Nanobody mutants against a Paenibacillus HEPN domain-containing protein

Target sequence: MVEIKERLLVLKMHEDVCYSICLYMLQCETMACEAAKAALYNLMKCDSFFVEDSHTKSILLRKESMKCALQLVKLKS

Starting nanobody, numbered sequentially along the chain: QVQLVESGGGLVQAGGSLRLSCAASGSLFSGAIMGWYRQAPGKQRELVAAILRDGITGYADSVKGRFTLSRDNAKNTVYLQMNSLKPEDTAVYYCNVKNGRLYWGQGTQVTVSS

A model of the two together, with the target as the first chain:
């Protein structure tokens, strides 16, 4: 099991990529920040994410980032 | 230097199909997020679809299941296949590329008649 301190370090490494995707999709810094926080929060709770290799983590992060951004696009429509 | 060339717009009857293309020039295509936005008269510009370098796609709910975004990395081009078009899809469609900065195409008109 990956401990909370290590999980936070892993997620911090991915923050910029997460935010960049959300910013592209929402084109609004405030909304992008909210979507990125939601994505990182969801991944923080996902035990299996933290035992994946670096490549798989990257894919899962990008998928979650897009999902959370699209949820905000939907709510603002 | 990134330049965007959009093509494929036009007039089509409801239920028809169109395919939009956006070719990005230069080495900055690598790693770019690419996709399409659209803007109907009197409305705000909205996301249609986005594709990441590795092929992961996302679609707005209004087009999901009808539009398909794909990417040809050898040609530095993305394609938006638009099927089952509706009058409410009528808009100017803008290619949008992010690679550090945001780059916008000039737009291509899509008109769907009933």
């Amino acid at each position: 099991m990956v401990e909370i301190k290590e999980r936070l370090l892993v997620l911090k490494m991915h923050e910029d990529v997460c935010y960049s995707i959300c910013l592209y999709m929402l084109q609004c810094e405030t909304m992008a920040c909210e979507a990125a926080k939601a994505a990182l929060y969801n991944l923080m709770k996902c035990d299996s994410f933290f035992v994946e290799d670096s490549h798989t983590k990257s894919i899962l992060l990008r998928k979650e980032s897009m999902k959370c951004a699209l949820q905000l696009v939907k709510l603002k429509s | 230097q990134v330049q965007l060339v959009e093509s494929g717009g036009g007039l089509v009857q409801a239920g028809g199909s169109l395919r939009l293309s956006c070719a990005a020039s230069g080495s900055l295509f690598s790693g770019a997020i690419m996709g399409w936005y659209r803007q109907a008269p009197g409305k705000q510009r909205e996301l249609v679809a986005a594709i990441l370098r590795d092929g992961i796609t996302g679609y707005a709910d209004s087009v999901k299941g009808r539009f398909t975004l794909s990417r040809d990395n050898a040609k530095n081009t993305v394609y938006l296949q638009m099927n089952s078009l509706k009058p409410e899809d009528t808009a100017v469609y803008y290619c949008n590329v992010k690679n550090g900065r945001l780059y916008w195409g000039q737009g291509t008109q899509v008109t769907v008649s009933s």

All structures and binding effects here are computed predictions, not experimental findings.

Mutant 1 is G35K+I56V+T57S. The binder's G35 (CDR1) makes a backbone hydrogen bond with target Y24, while in CDR2, I56 rests on target K63 and T57 grazes M66. Carrying these mutations, the binder is predicted to attach far less firmly, and the starting design stays as the current lead. No reliable complex emerges. Lysine may crowd Y24, though the CDR2 changes could also contribute.

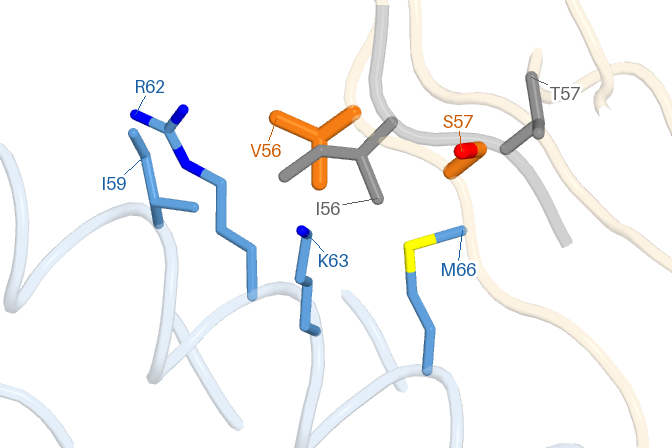
I56V and T57S near target I59, R62, K63 and M66, with old side chains gray, new ones orange and target residues blue. Dashes in these pictures mark polar contacts in a single prediction; the discussion ignores those that don't recur across predictions.

Mutant 2 is N96H. In CDR3, N96 lies against target Y24 and hydrogen-bonds to it through the backbone, and also bonds to Q27. The mutation is predicted to be favorable for binding and enters the current lead. Histidine, a polar ring, keeps these interactions, while binder L102 and W104 lose their packing on target Y24 and Q27, respectively. The contacts do not explain the gain.

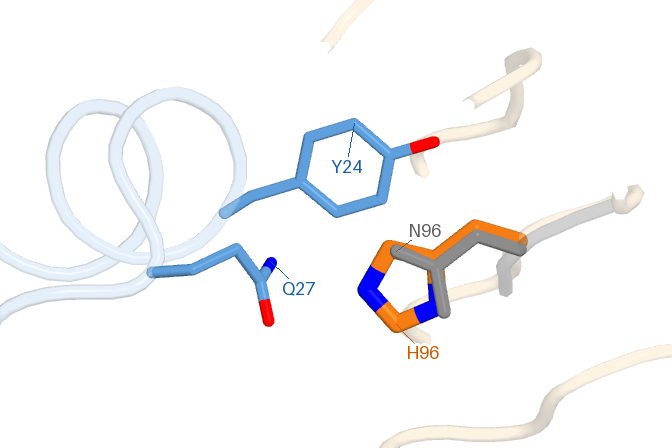
N96H beside target Y24 and Q27.

Mutant 3 is I33L+R53G+Y59L. I33 (CDR1) sits against target I21 and Y24. In CDR2, R53 is near the similarly positive target R62, and Y59 brushes L70. Introducing the set greatly decreases predicted affinity, so it is dropped. The binder finds no dependable placement. Any relief of charge repulsion is perhaps outweighed by the reshaping at 33 or 59.

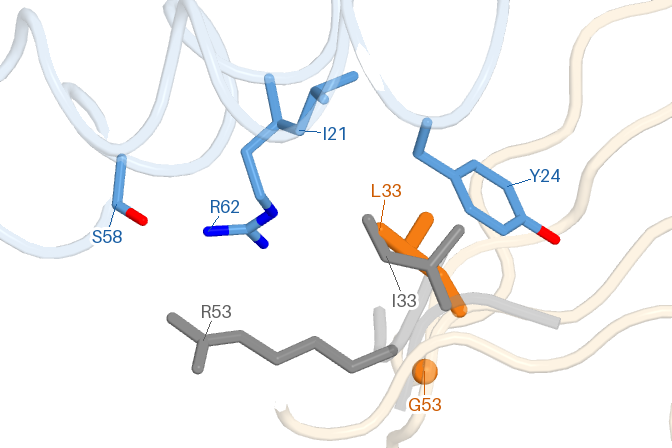
I33L and R53G with target I21, Y24, S58 and R62.

Mutant 4 is L52Y+T57L+G58F, all in CDR2. L52 nestles among target I21, R62 and M66; T57 skims M66, and G58 skims M66 and L70. According to the prediction, these mutations make the binder much worse at holding the target, and none is kept. The binding geometry is unresolved, plausibly because the larger side chains overfill the space around target M66.

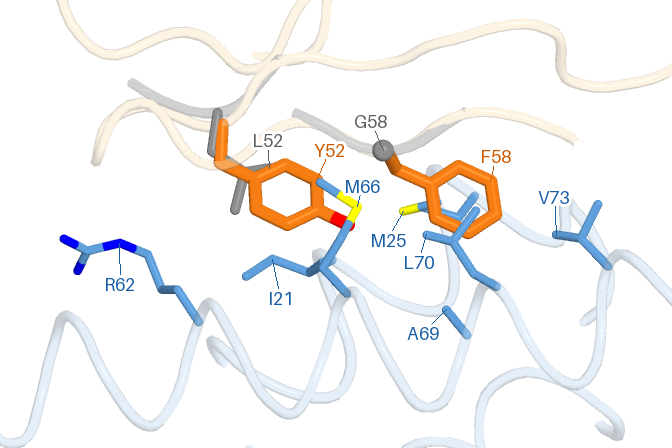
L52Y and G58F laid onto the earlier design's pose, with target I21, M25, R62, M66, A69, L70 and V73.

Mutant 5 is G35W+A50M+K98Q. G35 makes its backbone bond with target Y24, and A50 (CDR2) and K98 (CDR3) both lean on that tyrosine. Modelled binding drops sharply, leaving the current lead in place. No convincing complex forms. As with G35K, a large side chain at 35 may leave Y24 too little room, but neither mutation is tested alone.

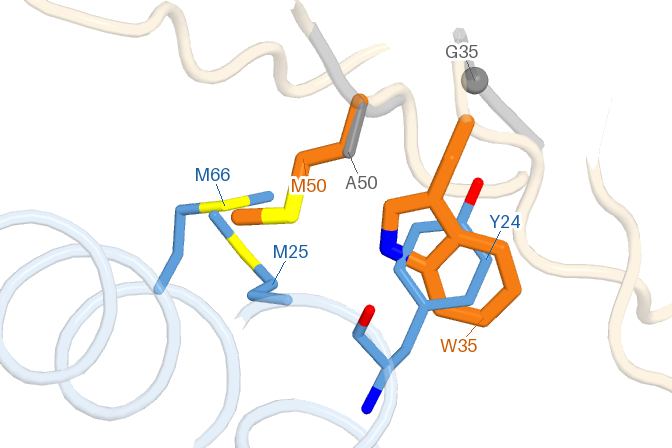
A50M and G35W laid onto the earlier design's pose, with target Y24, M25 and M66.

Mutant 6 is A50P+K98R+L102P. A50 and K98 flank target Y24, while L102 (CDR3) now has no lasting target contact. Basically, the combination pushes predicted binding strongly upward, and it becomes the current lead. P50 extends its packing to target M25 and M66, R98 adds L23, and P102 stays clear of the target. Binder I33 reaches target S20, W104 regains Q27, and R53 no longer sits close to R62. Fuller packing around Y24 probably helps, though no single mutation can be credited.

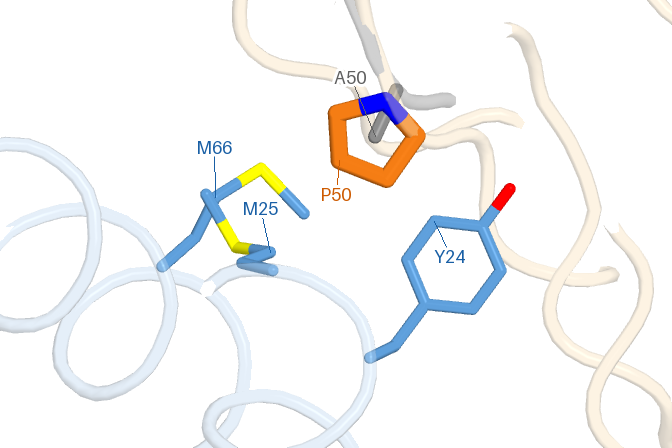
A50P with target Y24, M25 and M66.

Mutant 7 is P50V+I56T+Y59I. In CDR2, P50 contacts target Y24, M25 and M66, I56 now spans I59, R62, K63 and M66, and Y59 grazes L70. With these mutations, the binder is expected to attach less firmly, so they are set aside. V50 loses M66, T56 only brushes K63 and M66, and I59 of the binder remains marginal. Thinner hydrophobic coverage of this patch is the likely cost.

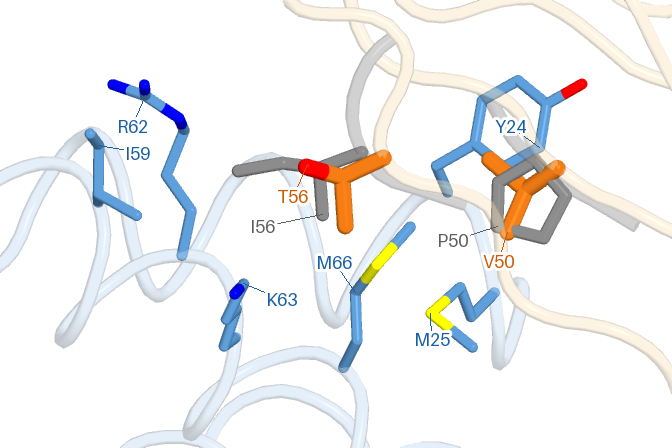
P50V and I56T with target Y24, M25, I59, R62, K63 and M66.

Mutant 8 is D54Y+V97F+R98F. D54 (CDR2) forms a salt bridge with target R62. In CDR3, V97 skims target Y24 and R98 lies along L23 and Y24. The set is predicted to be highly unfavorable for binding and is discarded. The binder has no trustworthy placement, which could reflect the missing negative charge, the added aromatic bulk, or both.

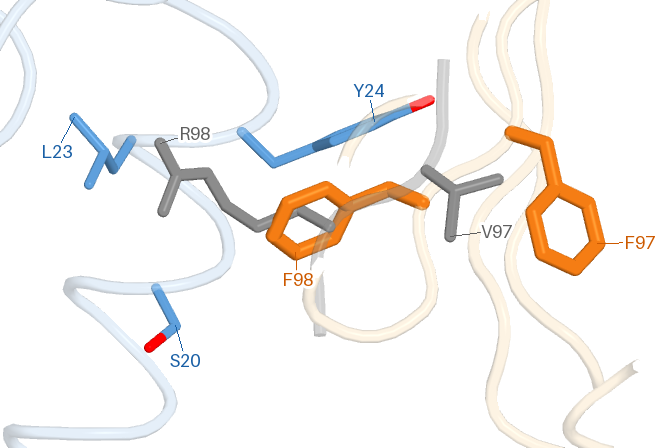
R98F and V97F with target S20, L23 and Y24.

Mutant 9 is D54S+H96P+R98N. D54 pairs with target R62, H96 engages Y24 and Q27, and R98 covers L23 and Y24. These substitutions greatly decrease computed affinity and are not retained. S54 loses the salt bridge, P96 keeps Y24 but loses the Q27 bond, and the shorter N98 hardly reaches the target. Binder Y37 also loses its hydrogen bond to Q27, P50 leaves Y24, and I33 trades S20 for M25. Losing polar anchors and packing together probably accounts for the drop.

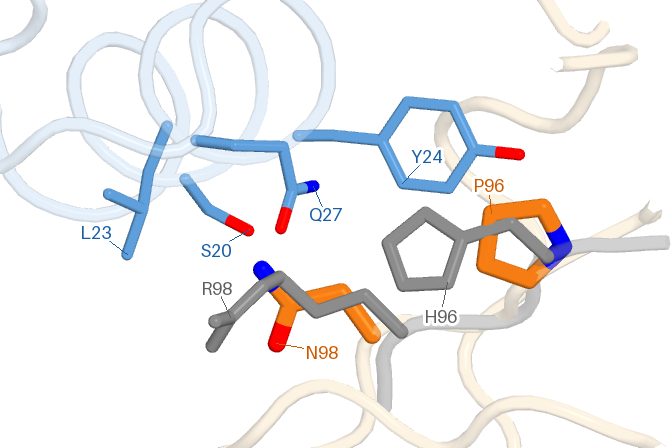
H96P and R98N with target S20, L23, Y24 and Q27.

Mutant 10 is L52I+Y59P+H96Y. L52 fits among target I21, R62 and M66, Y59 brushes L70, and H96 bridges Y24 and Q27. The prediction has this binder much worse at holding the target, so the current lead stands. Its placement is uncertain. Proline may distort the strand at 59, and tyrosine may be too large at 96.

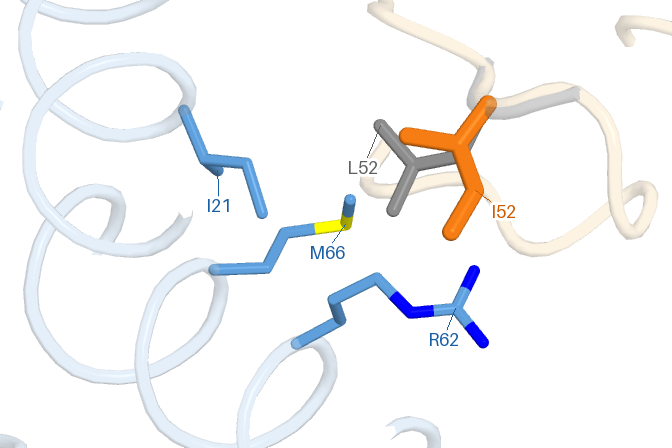
L52I laid onto the earlier design's pose, with target I21, R62 and M66.

Mutant 11 is I56H+G58L+Y59L. I56 covers target I59, R62, K63 and M66, G58 skims M66 and L70, and Y59 skims L70. Binding falls steeply, per the model, and the mutant is dropped. L58 does pack against M66 and L70, but H56 gives up target I59 and R62, and L59 loses touch. The new packing may not compensate for a more polar residue at 56.

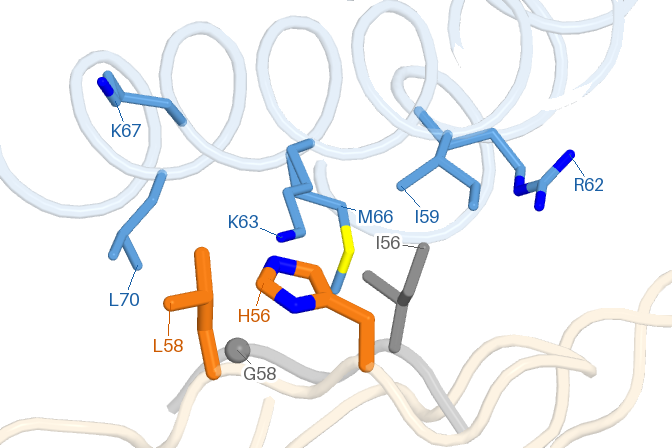
I56H and G58L with target I59, R62, K63, M66, K67 and L70.

Mutant 12 is L52S+Y59K+H96T. L52 rests on target I21, R62 and M66, Y59 lies at the edge of L70, and H96 holds Y24 and Q27. Together they push predicted binding far downward, and none carries forward. No reliable complex appears. Serine likely leaves a hydrophobic gap, and threonine may be too short to reach Q27.

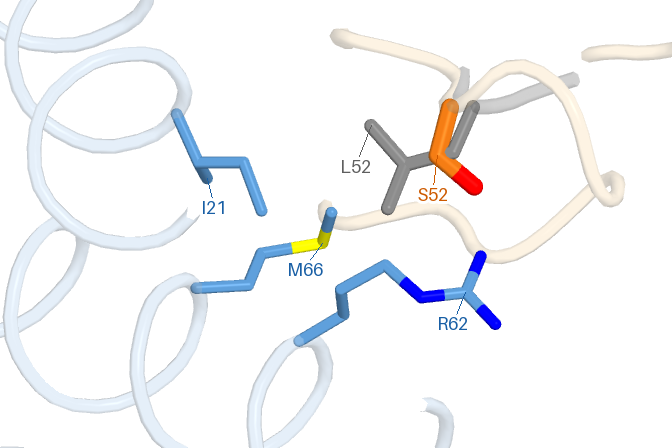
L52S laid onto the earlier design's pose, with target I21, R62 and M66.

Mutant 13 is P50A+H96N+R98Y, restoring the starting residues at 50 and 96. P50, H96 and R98 all press on target Y24, and also reach M25 and M66, Q27, and L23, respectively. Carrying this set, the binder is predicted to attach far less firmly, so the current lead is unchanged. The complex is unresolved. Since the starting design binds in the model with A50 and N96, tyrosine at 98 is a suspect alongside the reversions.

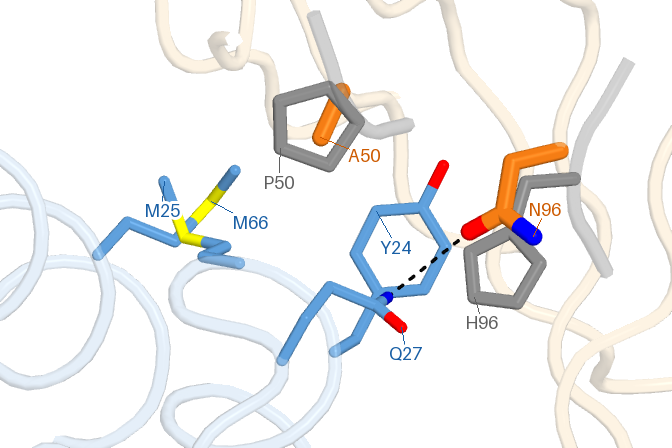
H96N and P50A with target Y24, M25, Q27 and M66.

Mutant 14 is F29S+G31A+G58T. F29 and G31 (CDR1) make no persistent target contact, and G58 grazes target M66 and L70. The combination is predicted to be favorable for binding and becomes the current lead. T58 packs against M66, while S29 and A31 stay off the target. Binder H96 gains packing on Q27 and R98 a hydrogen bond to it, although I33 loses S20, P50 loses M66 and I56 loses K63. Threonine's modest size may suit M66, but the CDR1 mutations could act indirectly.

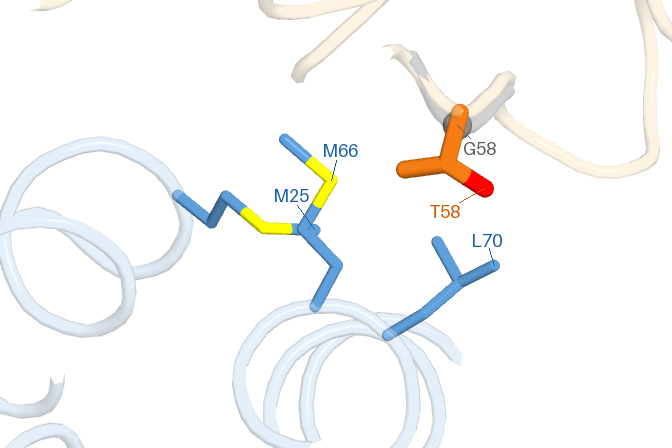
G58T with target M25, M66 and L70.

Mutant 15 is I33L+I56F+H96F. I33 contacts target I21 and Y24, I56 contacts I59 and M66, and H96 packs and hydrogen-bonds with Y24 and Q27. Introducing these mutations sharply decreases predicted affinity, and they are left out. No dependable placement results. Phenylalanine lacks histidine's hydrogen-bonding atoms, and the new shapes at 33 and 56 may fit poorly.

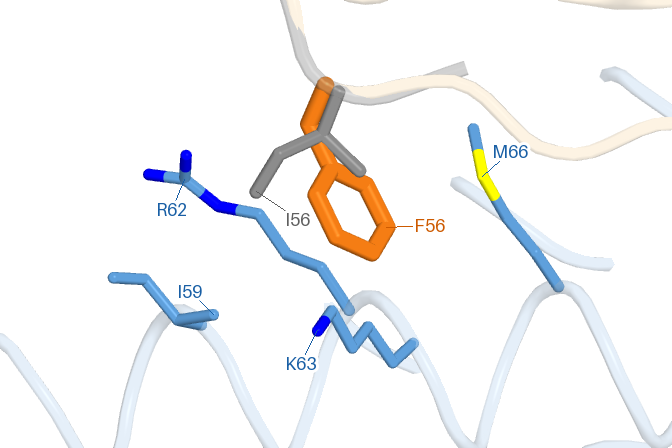
I56F with target I59, R62, K63 and M66.

Mutant 16 is I33W+I56V+Y59N. I33 leans on target I21 and Y24, I56 on I59 and M66, and Y59 last registers only a light touch on L70. According to the prediction, the binder becomes much worse at holding the target, so the current lead remains. The complex is again uncertain. Tryptophan may crowd Y24, while valine offers less hydrophobic surface at 56.

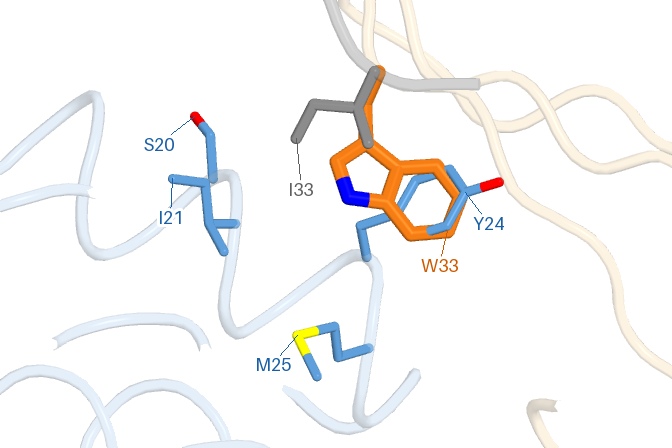
I33W laid onto the earlier design's pose, with target S20, I21, Y24 and M25.

The best design is mutant 14, carrying F29S+G31A+A50P+G58T+N96H+K98R+L102P. It is predicted to bind far better than the start, with a confidently modelled interface.

Final sequence: QVQLVESGGGLVQAGGSLRLSCAASGSLSSAAIMGWYRQAPGKQRELVAPILRDGITTYADSVKGRFTLSRDNAKNTVYLQMNSLKPEDTAVYYCHVRNGRPYWGQGTQVTVSS

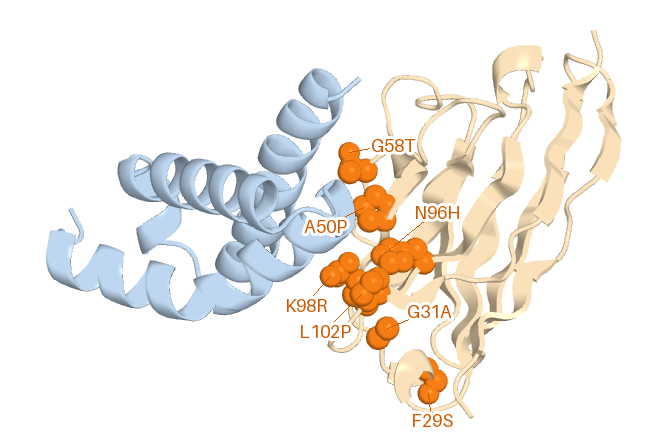
The final complex, with the target pale blue, the binder pale orange and side chains that differ from the start as orange spheres.

The predictions favor a close fit around target Y24, from binder I33, a small G35, a compact P50, H96 and a long R98. Target Q27 takes hydrogen bonds from Y37, H96 and R98, with W104 alongside, and L47 covers M25. Near target M66, they favor aliphatic L52 and I56 and a modest T58. Acidic D54 and D61 pair with target R62 and K74.

The models disfavor sets that put bulk at 35, add aromatics at 33, 52 or 98, place polar residues at 52 or 56, or replace D54 or H96. Every set altering Y59 also fares worse, despite its slight contact. Only N96H is tested alone, so the other preferences are inferences from combined mutations.